# Tuning a minibinder against a bacterial Rad51-like domain protein

The target was the bacterial DNA recombination and repair protein Rad51-like C-terminal domain-containing protein.

Target sequence: MRSELALPLPNELMVVFGPHAGTAMMLDLAARLALRGPLCILDCGNRSNMYRVARTLRPLTTDPAAMLKNIRLSRAFTCYQVLSLLEKLQPRAGVPVLILDLLSTFMDESVQVEESVLLFEKTLRGIDNACQFAPVVVSAKPLLSISSPRLALLTQLKRQASQVWEELSLLPAVPVETQPPLFDETWR

Starting binder: SLVEKAKKLRDKALDALQKGKSLDYEKTFKEAIKLLKEAEKEGAFKEVAKIIPFMALAIFMIDGPKSKPYQKELKKLQKEMQKLSKKQ

Structure prediction before any mutation:
């Protein structure tokens, strides 16, 4: 765990790292934000399980379907698409942005390392711009290989982030989305 | 249990913000600190420490650090969590 459990100040970026890209925490957060109002999810790693979001919402509201309509979900499957989503993002005050598994598409070896670095620099600028208007939380998986030339991307992300949480202590040990929703008392 | 108390604190705080009601940040974060201290003594710190940071992050994302009272109480919570986590 990084040395501090600190939250971001205004216009600061928060990044959550974990072996599953903080997915459970990010989706539970999405449910809580949807109860308050609109939010944007940029899914960059095929992490958006809206069944989990709906399950979290069910005990919290009489109309989970209406709350789900507060979520604008976009998906990217390449690093080019990640940049495109950020360029098209129109950040608005009061509309939080959750970016799921930011780094996965930038690890694609079919894109040259130098190009991935340049695209990622543009991506970080888009994220910084969004932070000027709204709270932003990004999640990512840690990289295990210290010899990868793409380690520079992780380093760059951590440098950009004002607050980093190593989320191993924040996620449940058992993936909830793979089990029937039988545990109202354990989820409330 | 302390875990259930922490979940109830989280849910009460987030429900109030969802409904547009004011939240007494001093009272909320003092209770969170109290629960964390009790959990450290009873060996339940790791479980409670999963709930309290999530609550604080959700409050930030919903309400933002727009007021000095919020920021003041948040810094107190962060300092206490750091101290207690070092004892683990």
């Amino acid at each position: 765990m990084r040395s501090e459990l600190a939250l971001p100040l205004p216009n600061e970026l928060m990044v959550v790292f974990g072996p599953h890209a903080g997915t459970a925490m990010m989706l539970d957060l999405a449910a809580r934000l949807a109860l308050r109002g609109p939010l944007c999810i940029l899914d960059c790693g095929n992490r958006s399980n809206m069944y989990r979001v709906a399950r979290t919402l069910r005990p919290l509201t009489t109309d989970p379907a209406a709350m789900l309509k507060n979520i604008r979900l976009s998906r990217a499957f390449t690093c080019y698409q990640v940049l495109s989503l950020l360029e098209k993002l129109q950040p608005r005050a009061g509309v939080p942005v959750l970016i799921l598994d930011l780094l996965s598409t930038f690890m694609d070896e079919s894109v040259q390392v130098e190009e991935s670095v340049l695209l990622f620099e543009k991506t970080l600028r888009g994220i910084d711009n969004a932070c000027q208007f709204a709270p932003v939380v990004v999640s990512a998986k840690p990289l295990l290989s210290i010899s990868s030339p793409r380690l520079a991307l992780l380093t760059q992300l951590k440098r950009q982030a004002s607050q980093v949480w190593e989320e191993l202590s924040l996620l449940p040990a058992v993936p909830v989305e793979t089990q029937p929703p039988l545990f109202d008392e354990t989820w409330r | 249990s302390l875990v259930e108390k922490a979940k109830k604190l989280r849910d009460k705080a987030l429900d109030a913000l969802q409904k547009g009601k004011s939240l007494d940040y001093e009272k909320t974060f003092k209770e969170a600190i109290k629960l964390l201290k009790e959990a450290e003594k009873e060996g339940a710190f790791k479980e409670v420490a999963k709930i309290i940071p999530f609550m604080a992050l959700a409050i930030f994302m919903i309400d933002g650090p727009k007021s000095k009272p919020y920021q003041k109480e948040l810094k107190k919570l962060q300092k206490e969590m750091q101290k207690l986590s070092k004892k683990q």

All structures and binding changes described here were computed, and none was measured in an experiment.

## The face of helix 3

The first step was Met61→Tyr, in the binder's third helix. The methionine lay against the target's Leu29, Leu33, Pro96, Pro135 and Val137. With this mutation, the binder's predicted hold on the target loosened sharply. No reliable bound structure emerged, but a rigid ring with a polar tip may have fitted poorly in a greasy hollow that flexible methionine could follow.

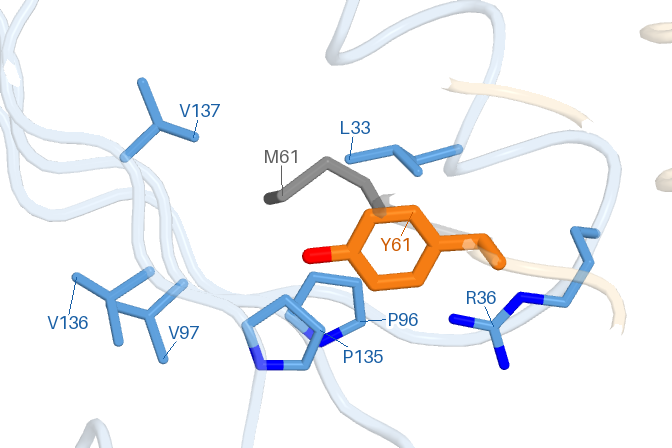
Met61→Tyr near target Leu33, Pro96, Pro135 and Val137, with the old side chain gray, the new one orange and target residues blue. The close-ups each come from a single predicted structure, whose polar contacts are dashed; a bond that most other predictions lack is treated as absent in the text.

Next came Phe60→Tyr, which added a hydroxyl to a ring resting on the target's Pro8. This pushed predicted binding steeply downward. Tyr60 formed a hydrogen bond to the backbone of target Glu12 and touched Met14, Val137 and Gln163, while binder Gln71 also bonded to Glu12. But the binder shifted, and its Leu57 lost contact with target Trp165. Accommodating the longer side chain may have cost more than the new bonds returned.

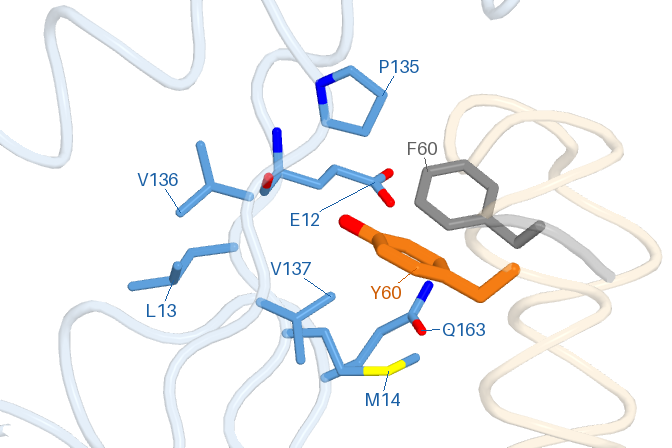
Phe60→Tyr with target Glu12, Met14, Val137 and Gln163.

Pro53→Ile changed a residue earlier in the same helix that sat against target Trp165. Predicted affinity following this mutation turned out higher, and the variant became the parent sequence, the design on which further steps were built. Ile53 kept Trp165 and also reached Leu170, although the binder moved and its Met61 left target Leu29. Isoleucine probably helped by covering more hydrophobic surface, and perhaps by restoring the backbone hydrogen bond that proline cannot donate within a helix.

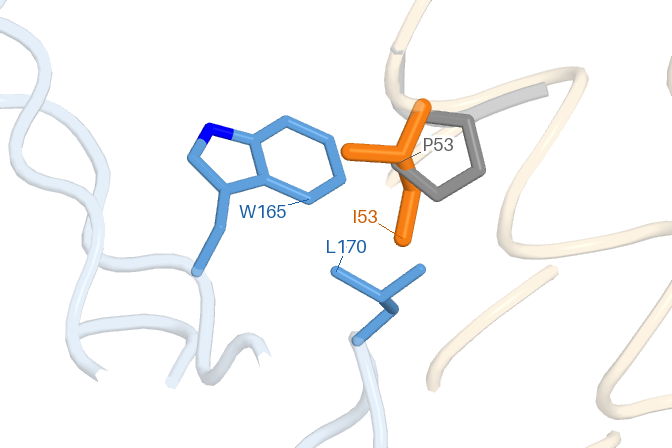
Pro53→Ile with target Trp165 and Leu170.

## Helices 1 and 4

In the binder's first helix, Leu14→Ala shortened a side chain that leaned on target Arg32. The prediction was a much poorer binder than the parent sequence, with no dependable placement on the target. Arginine has a long hydrocarbon stem beneath its charge, and leucine may have covered that stem in a way that alanine's lone methyl could not.

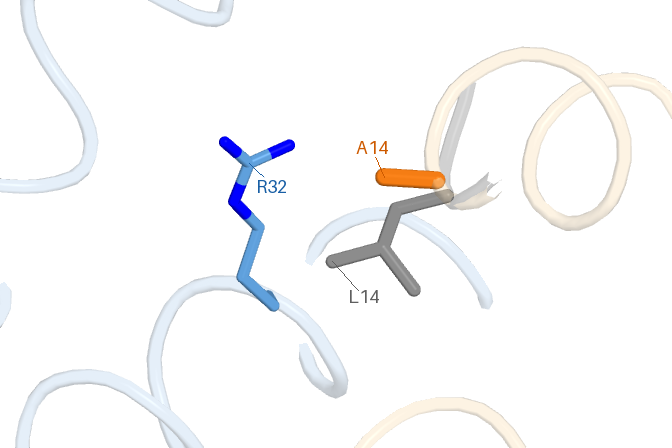
Leu14→Ala beside target Arg32.

Gln78→Asn trimmed one carbon from a helix 4 residue that was hydrogen-bonded to target Gln163 and touched Trp165. Introduced into the binder, it improved the predicted affinity and was carried forward alongside Ile53.

In the shifted complex, Asn78 touched target Ala6 and Leu7 and bonded to the backbone of Leu7. Binder Ala56 and Leu57 also met Leu7, and Leu57 reached Pro8, while Phe60 gave up Glu12, Met14 and Val137. The shorter amide may have suited bonding to a backbone at close range, though so much moved that no single contact explained the gain.

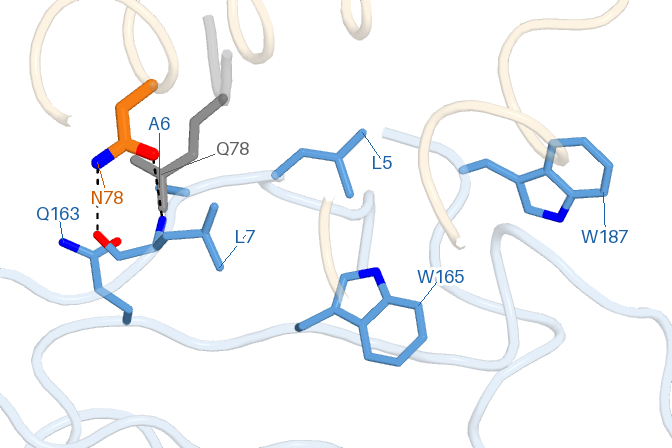
Gln78→Asn with target Ala6, Leu7, Gln163 and Trp165.

## Along the target's helix

Phe54→Pro replaced a helix 3 ring that spanned Met25, Asp28, Leu29 and Arg32 on a helix of the target. The proline form was predicted to perform far worse than the parent sequence, and the model could not settle on a complex. The mutation removed a broad contact surface and probably strained the binder's helix as well.

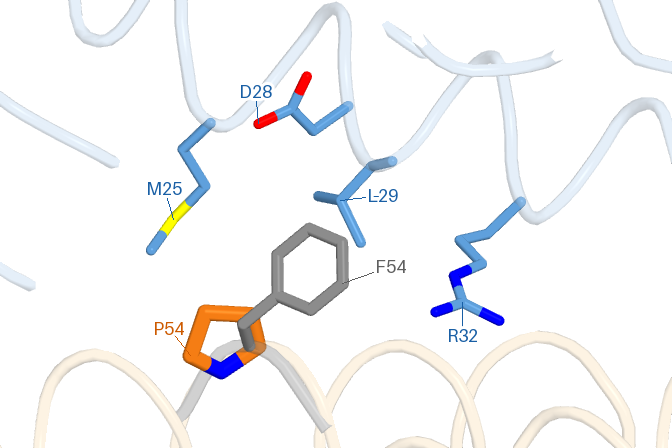
Phe54→Pro with target Met25, Asp28, Leu29 and Arg32.

Gln18→Met put a nonpolar side chain in helix 1 where glutamine touched target Leu35. The modelled hold on the target was essentially unchanged, so the parent sequence stayed. Met18 touched the same leucine, and elsewhere binder Tyr70 gained a hydrogen bond to the backbone of target Pro8. This contact seemed to care little whether the side chain ended in an amide or a thioether.

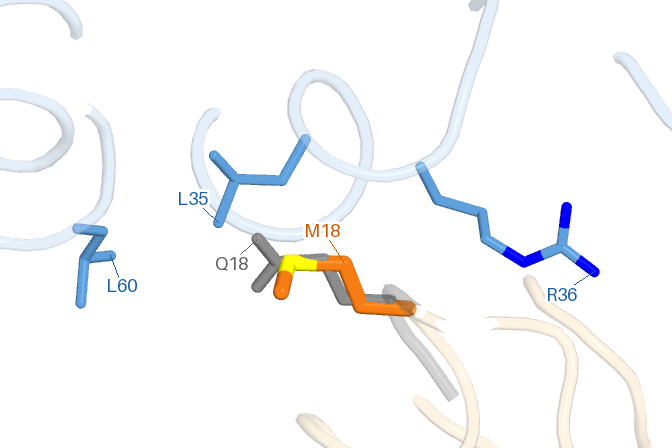
Gln18→Met with target Leu35 and Arg36.

Leu57→Gln made the opposite kind of exchange in helix 3, where the leucine nestled among target Leu7, Pro8, Met14 and Leu29. It drove predicted binding far downward and left no trustworthy bound arrangement. Those neighbors were all nonpolar, so a glutamine there would probably have had to shed water without finding hydrogen-bonding partners in return.

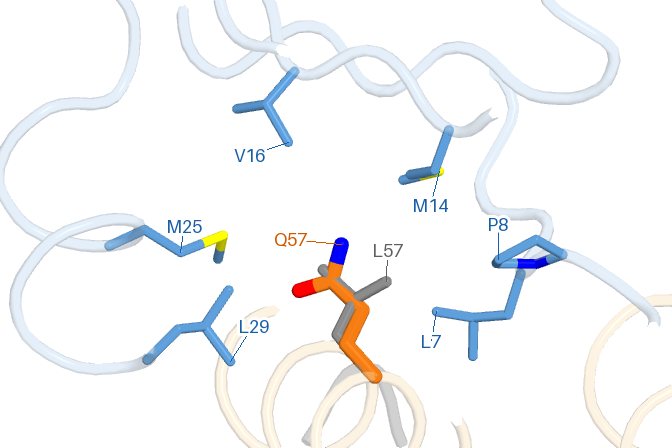
Leu57→Gln among target Leu7, Pro8, Met14 and Leu29.

Phe54→Asn returned to the ring lying across target Met25, Asp28, Leu29 and Arg32, this time with a small polar replacement. Computed affinity came out much lower, again without a credible complex. Asparagine could in principle bond to aspartate or arginine, but that apparently did not replace the ring's coverage. Taken with the proline result, this suggested that the side chain itself mattered, beyond any effect on the backbone.

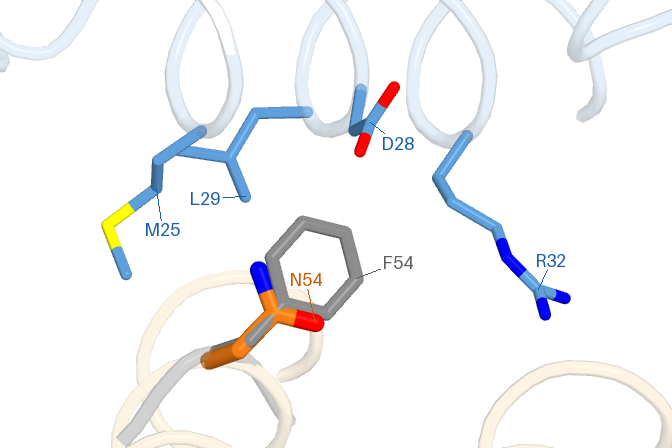
Phe54→Asn with target Met25, Asp28, Leu29 and Arg32.

## Around Trp165 and its neighbors

Ser85→Arg placed a long, positive side chain near the end of helix 4, where serine only grazed target Leu5. The model rated this binder about level with the parent sequence, and the mutation was not kept.

Arg85 formed a salt bridge with target Glu166 and touched Leu168. As the binder shifted, its Ile53 gained target Met25 and its Leu57 gained Val16 and Val137, but the contacts of Ala56 and Leu57 with the target's N-terminal stretch disappeared. The gains and losses may simply have cancelled.

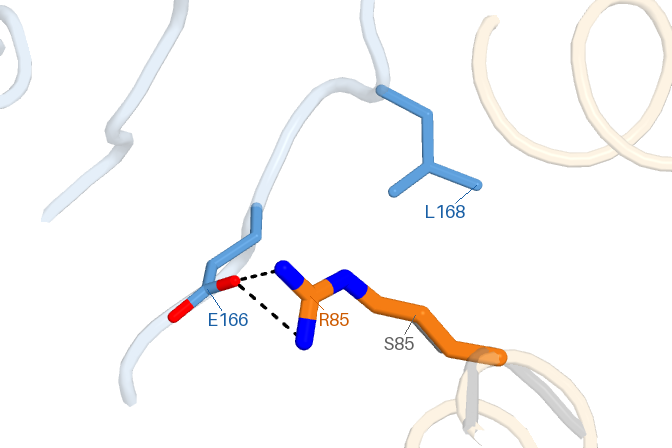
Ser85→Arg with target Glu166 and Leu168.

Phe54→Trp enlarged the aromatic side chain facing target Met25, Asp28, Leu29 and Arg32. The mutation severely compromised predicted affinity. Trp54 kept all those neighbors and added Trp165, and binder Met61 gained target Val136, while binder Leu57 and Lys75 lost target Leu7 and Leu9, respectively. The contacts did not clearly explain so large a drop. With smaller and larger replacements both faring badly, the site seemed to prefer phenylalanine's particular size and shape.

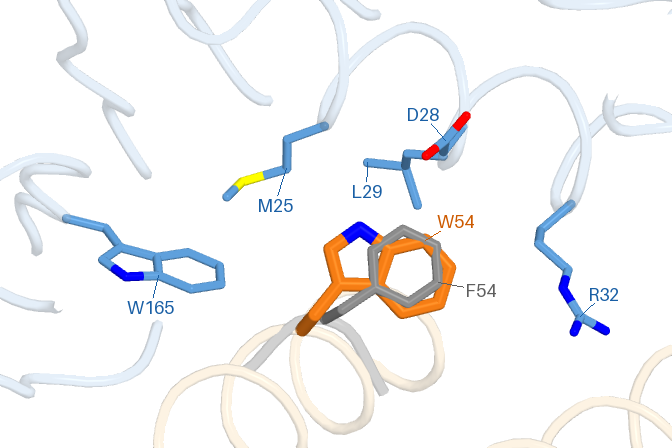
Phe54→Trp with target Met25, Asp28, Leu29, Arg32 and Trp165.

One turn earlier in helix 3, Lys50→Phe replaced a lysine that just brushed target Met25, Leu170 and Leu171. In the predictions, this form performed on a par with the parent sequence and was set aside. Phe50 settled against Met25 and Trp165, and binder Leu57 picked up target Val137. The added hydrophobic contact may have been too peripheral to matter.

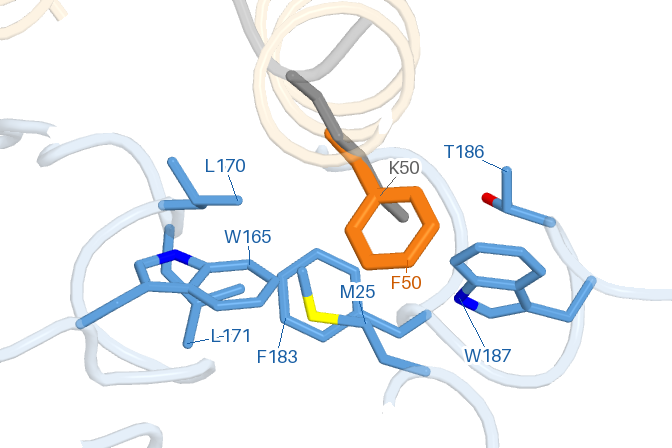
Lys50→Phe with target Met25, Trp165, Leu170 and Leu171.

Lys86→Arg exchanged one positive residue for another in helix 4, at a position with no lasting contact with the target. The binder's predicted grip stayed about the same, and the lysine was retained. Arginine found no steady partner either, so little had changed from the target's side.

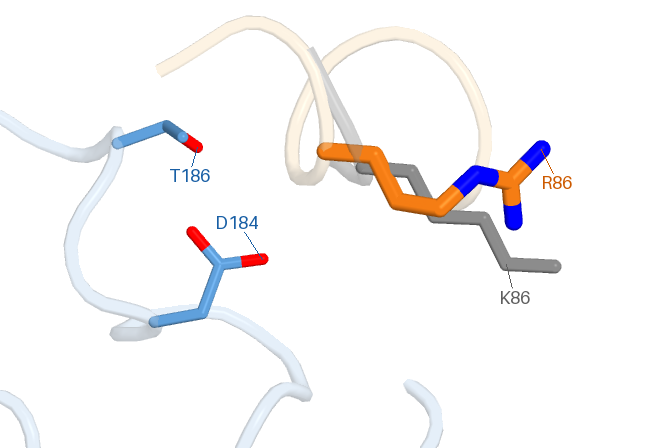
Lys86→Arg near target Asp184 and Thr186.

Lys50→Tyr offered a ring with a hydroxyl in place of the lysine that skimmed target Met25, Leu170 and Leu171. It moved predicted binding nowhere in particular, and the parent sequence stood. Tyr50 rested on Met25 without making a hydrogen bond to the target. Lysine, phenylalanine and tyrosine had all fared alike, which suggested a tolerant position.

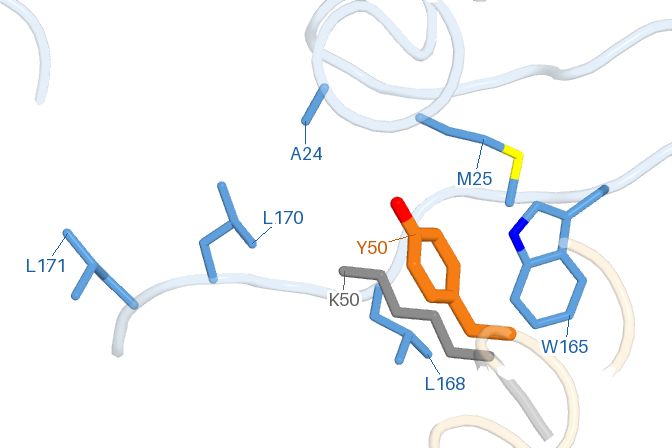
Lys50→Tyr with target Met25, Trp165, Leu170 and Leu171.

## The end of helix 3 and the adjoining loop

Phe60→His brought a smaller, polar ring to a position that, in this parent sequence, touched target Pro8 and Pro135. Predicted affinity proved higher, and His60 joined Ile53 and Asn78 in the new parent sequence.

His60 hydrogen-bonded to the backbone of target Glu12 and lay against Glu12 and Met14. The binder shifted, bringing its Phe45 to target Leu168, Lys50 to Glu167 and Ile53 to Met25. Its Ala56 and Leu57 left target Leu7, and its Arg10 was no longer close to the like-charged target Arg32.

Tyrosine had also bonded to the Glu12 backbone, so the bond alone could not explain the gain. Histidine may have made it with less bulk, although the two mutations were tried in different parent sequences.

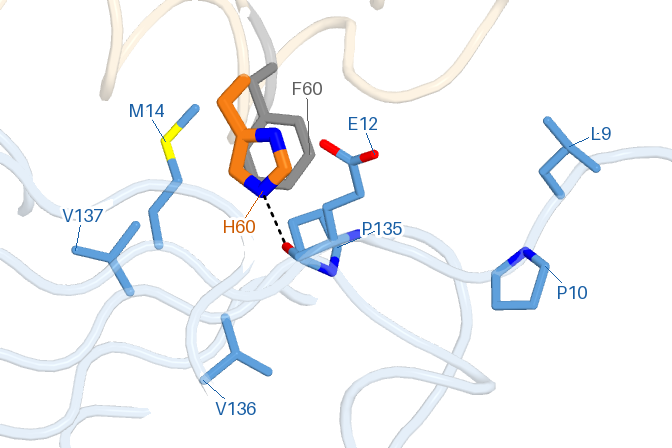
Phe60→His with target Glu12, Met14 and Pro135.

Ser67→Lys altered the binder loop between helices 3 and 4, where serine had no consistent contact with the target. The prediction was a far weaker binder than the parent sequence, with no convincing bound structure. Lost contacts could not account for this. Serine may have helped shape the turn between the helices, making the damage indirect.

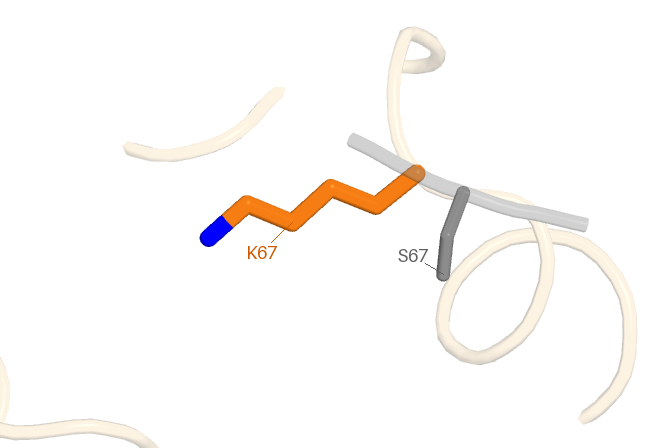
Ser67→Lys, with no target residue close enough to be drawn.

## The interface as a whole

The best design carried Pro53→Ile, Gln78→Asn and Phe60→His. It was predicted to bind far better than the starting binder, and its modelled interface was a confident one.

Best design: SLVEKAKKLRDKALDALQKGKSLDYEKTFKEAIKLLKEAEKEGAFKEVAKIIIFMALAIHMIDGPKSKPYQKELKKLNKEMQKLSKKQ

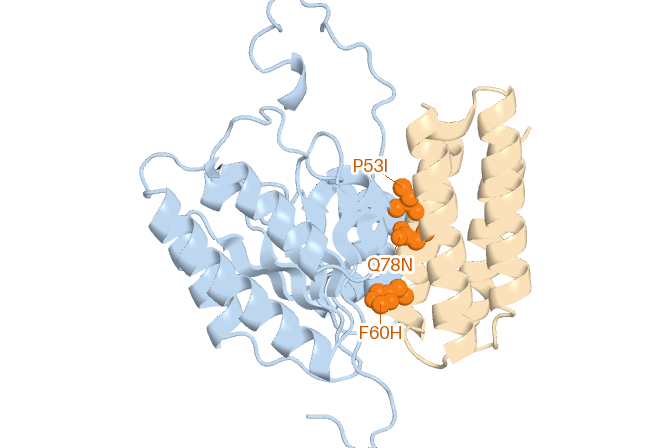
The whole final complex, with the target pale blue, the binder pale orange and the side chains that differ from the start as orange spheres.

The predictions favored a hydrophobic face on helix 3, closely matched in shape to the target. That meant isoleucine at 53 against target Met25 and Trp165, and phenylalanine at 54 across Met25, Asp28, Leu29 and Arg32. It also meant leucine at 57 among Met14, Val16, Leu29 and Val137, and flexible methionine at 61 in the hollow by Leu33, Pro96 and Pro135. From helix 1, binder Leu14 supplied nonpolar cover for target Arg32.

Around that core, the predictions favored compact polar residues able to reach the target's backbone. Binder His60 bonded to Glu12, while Asn78 ended up bonding to Val164 and touching Gln163 and Trp165, having changed partners as the complex shifted. Binder positions 18, 50, 85 and 86 tolerated the replacements tried but offered no clear gain.

The changes to avoid, by these predictions, were tyrosine at 60 or 61, a polar amide at 54 or 57, proline or tryptophan at 54, a shortened side chain at 14, and lysine in place of the loop's Ser67.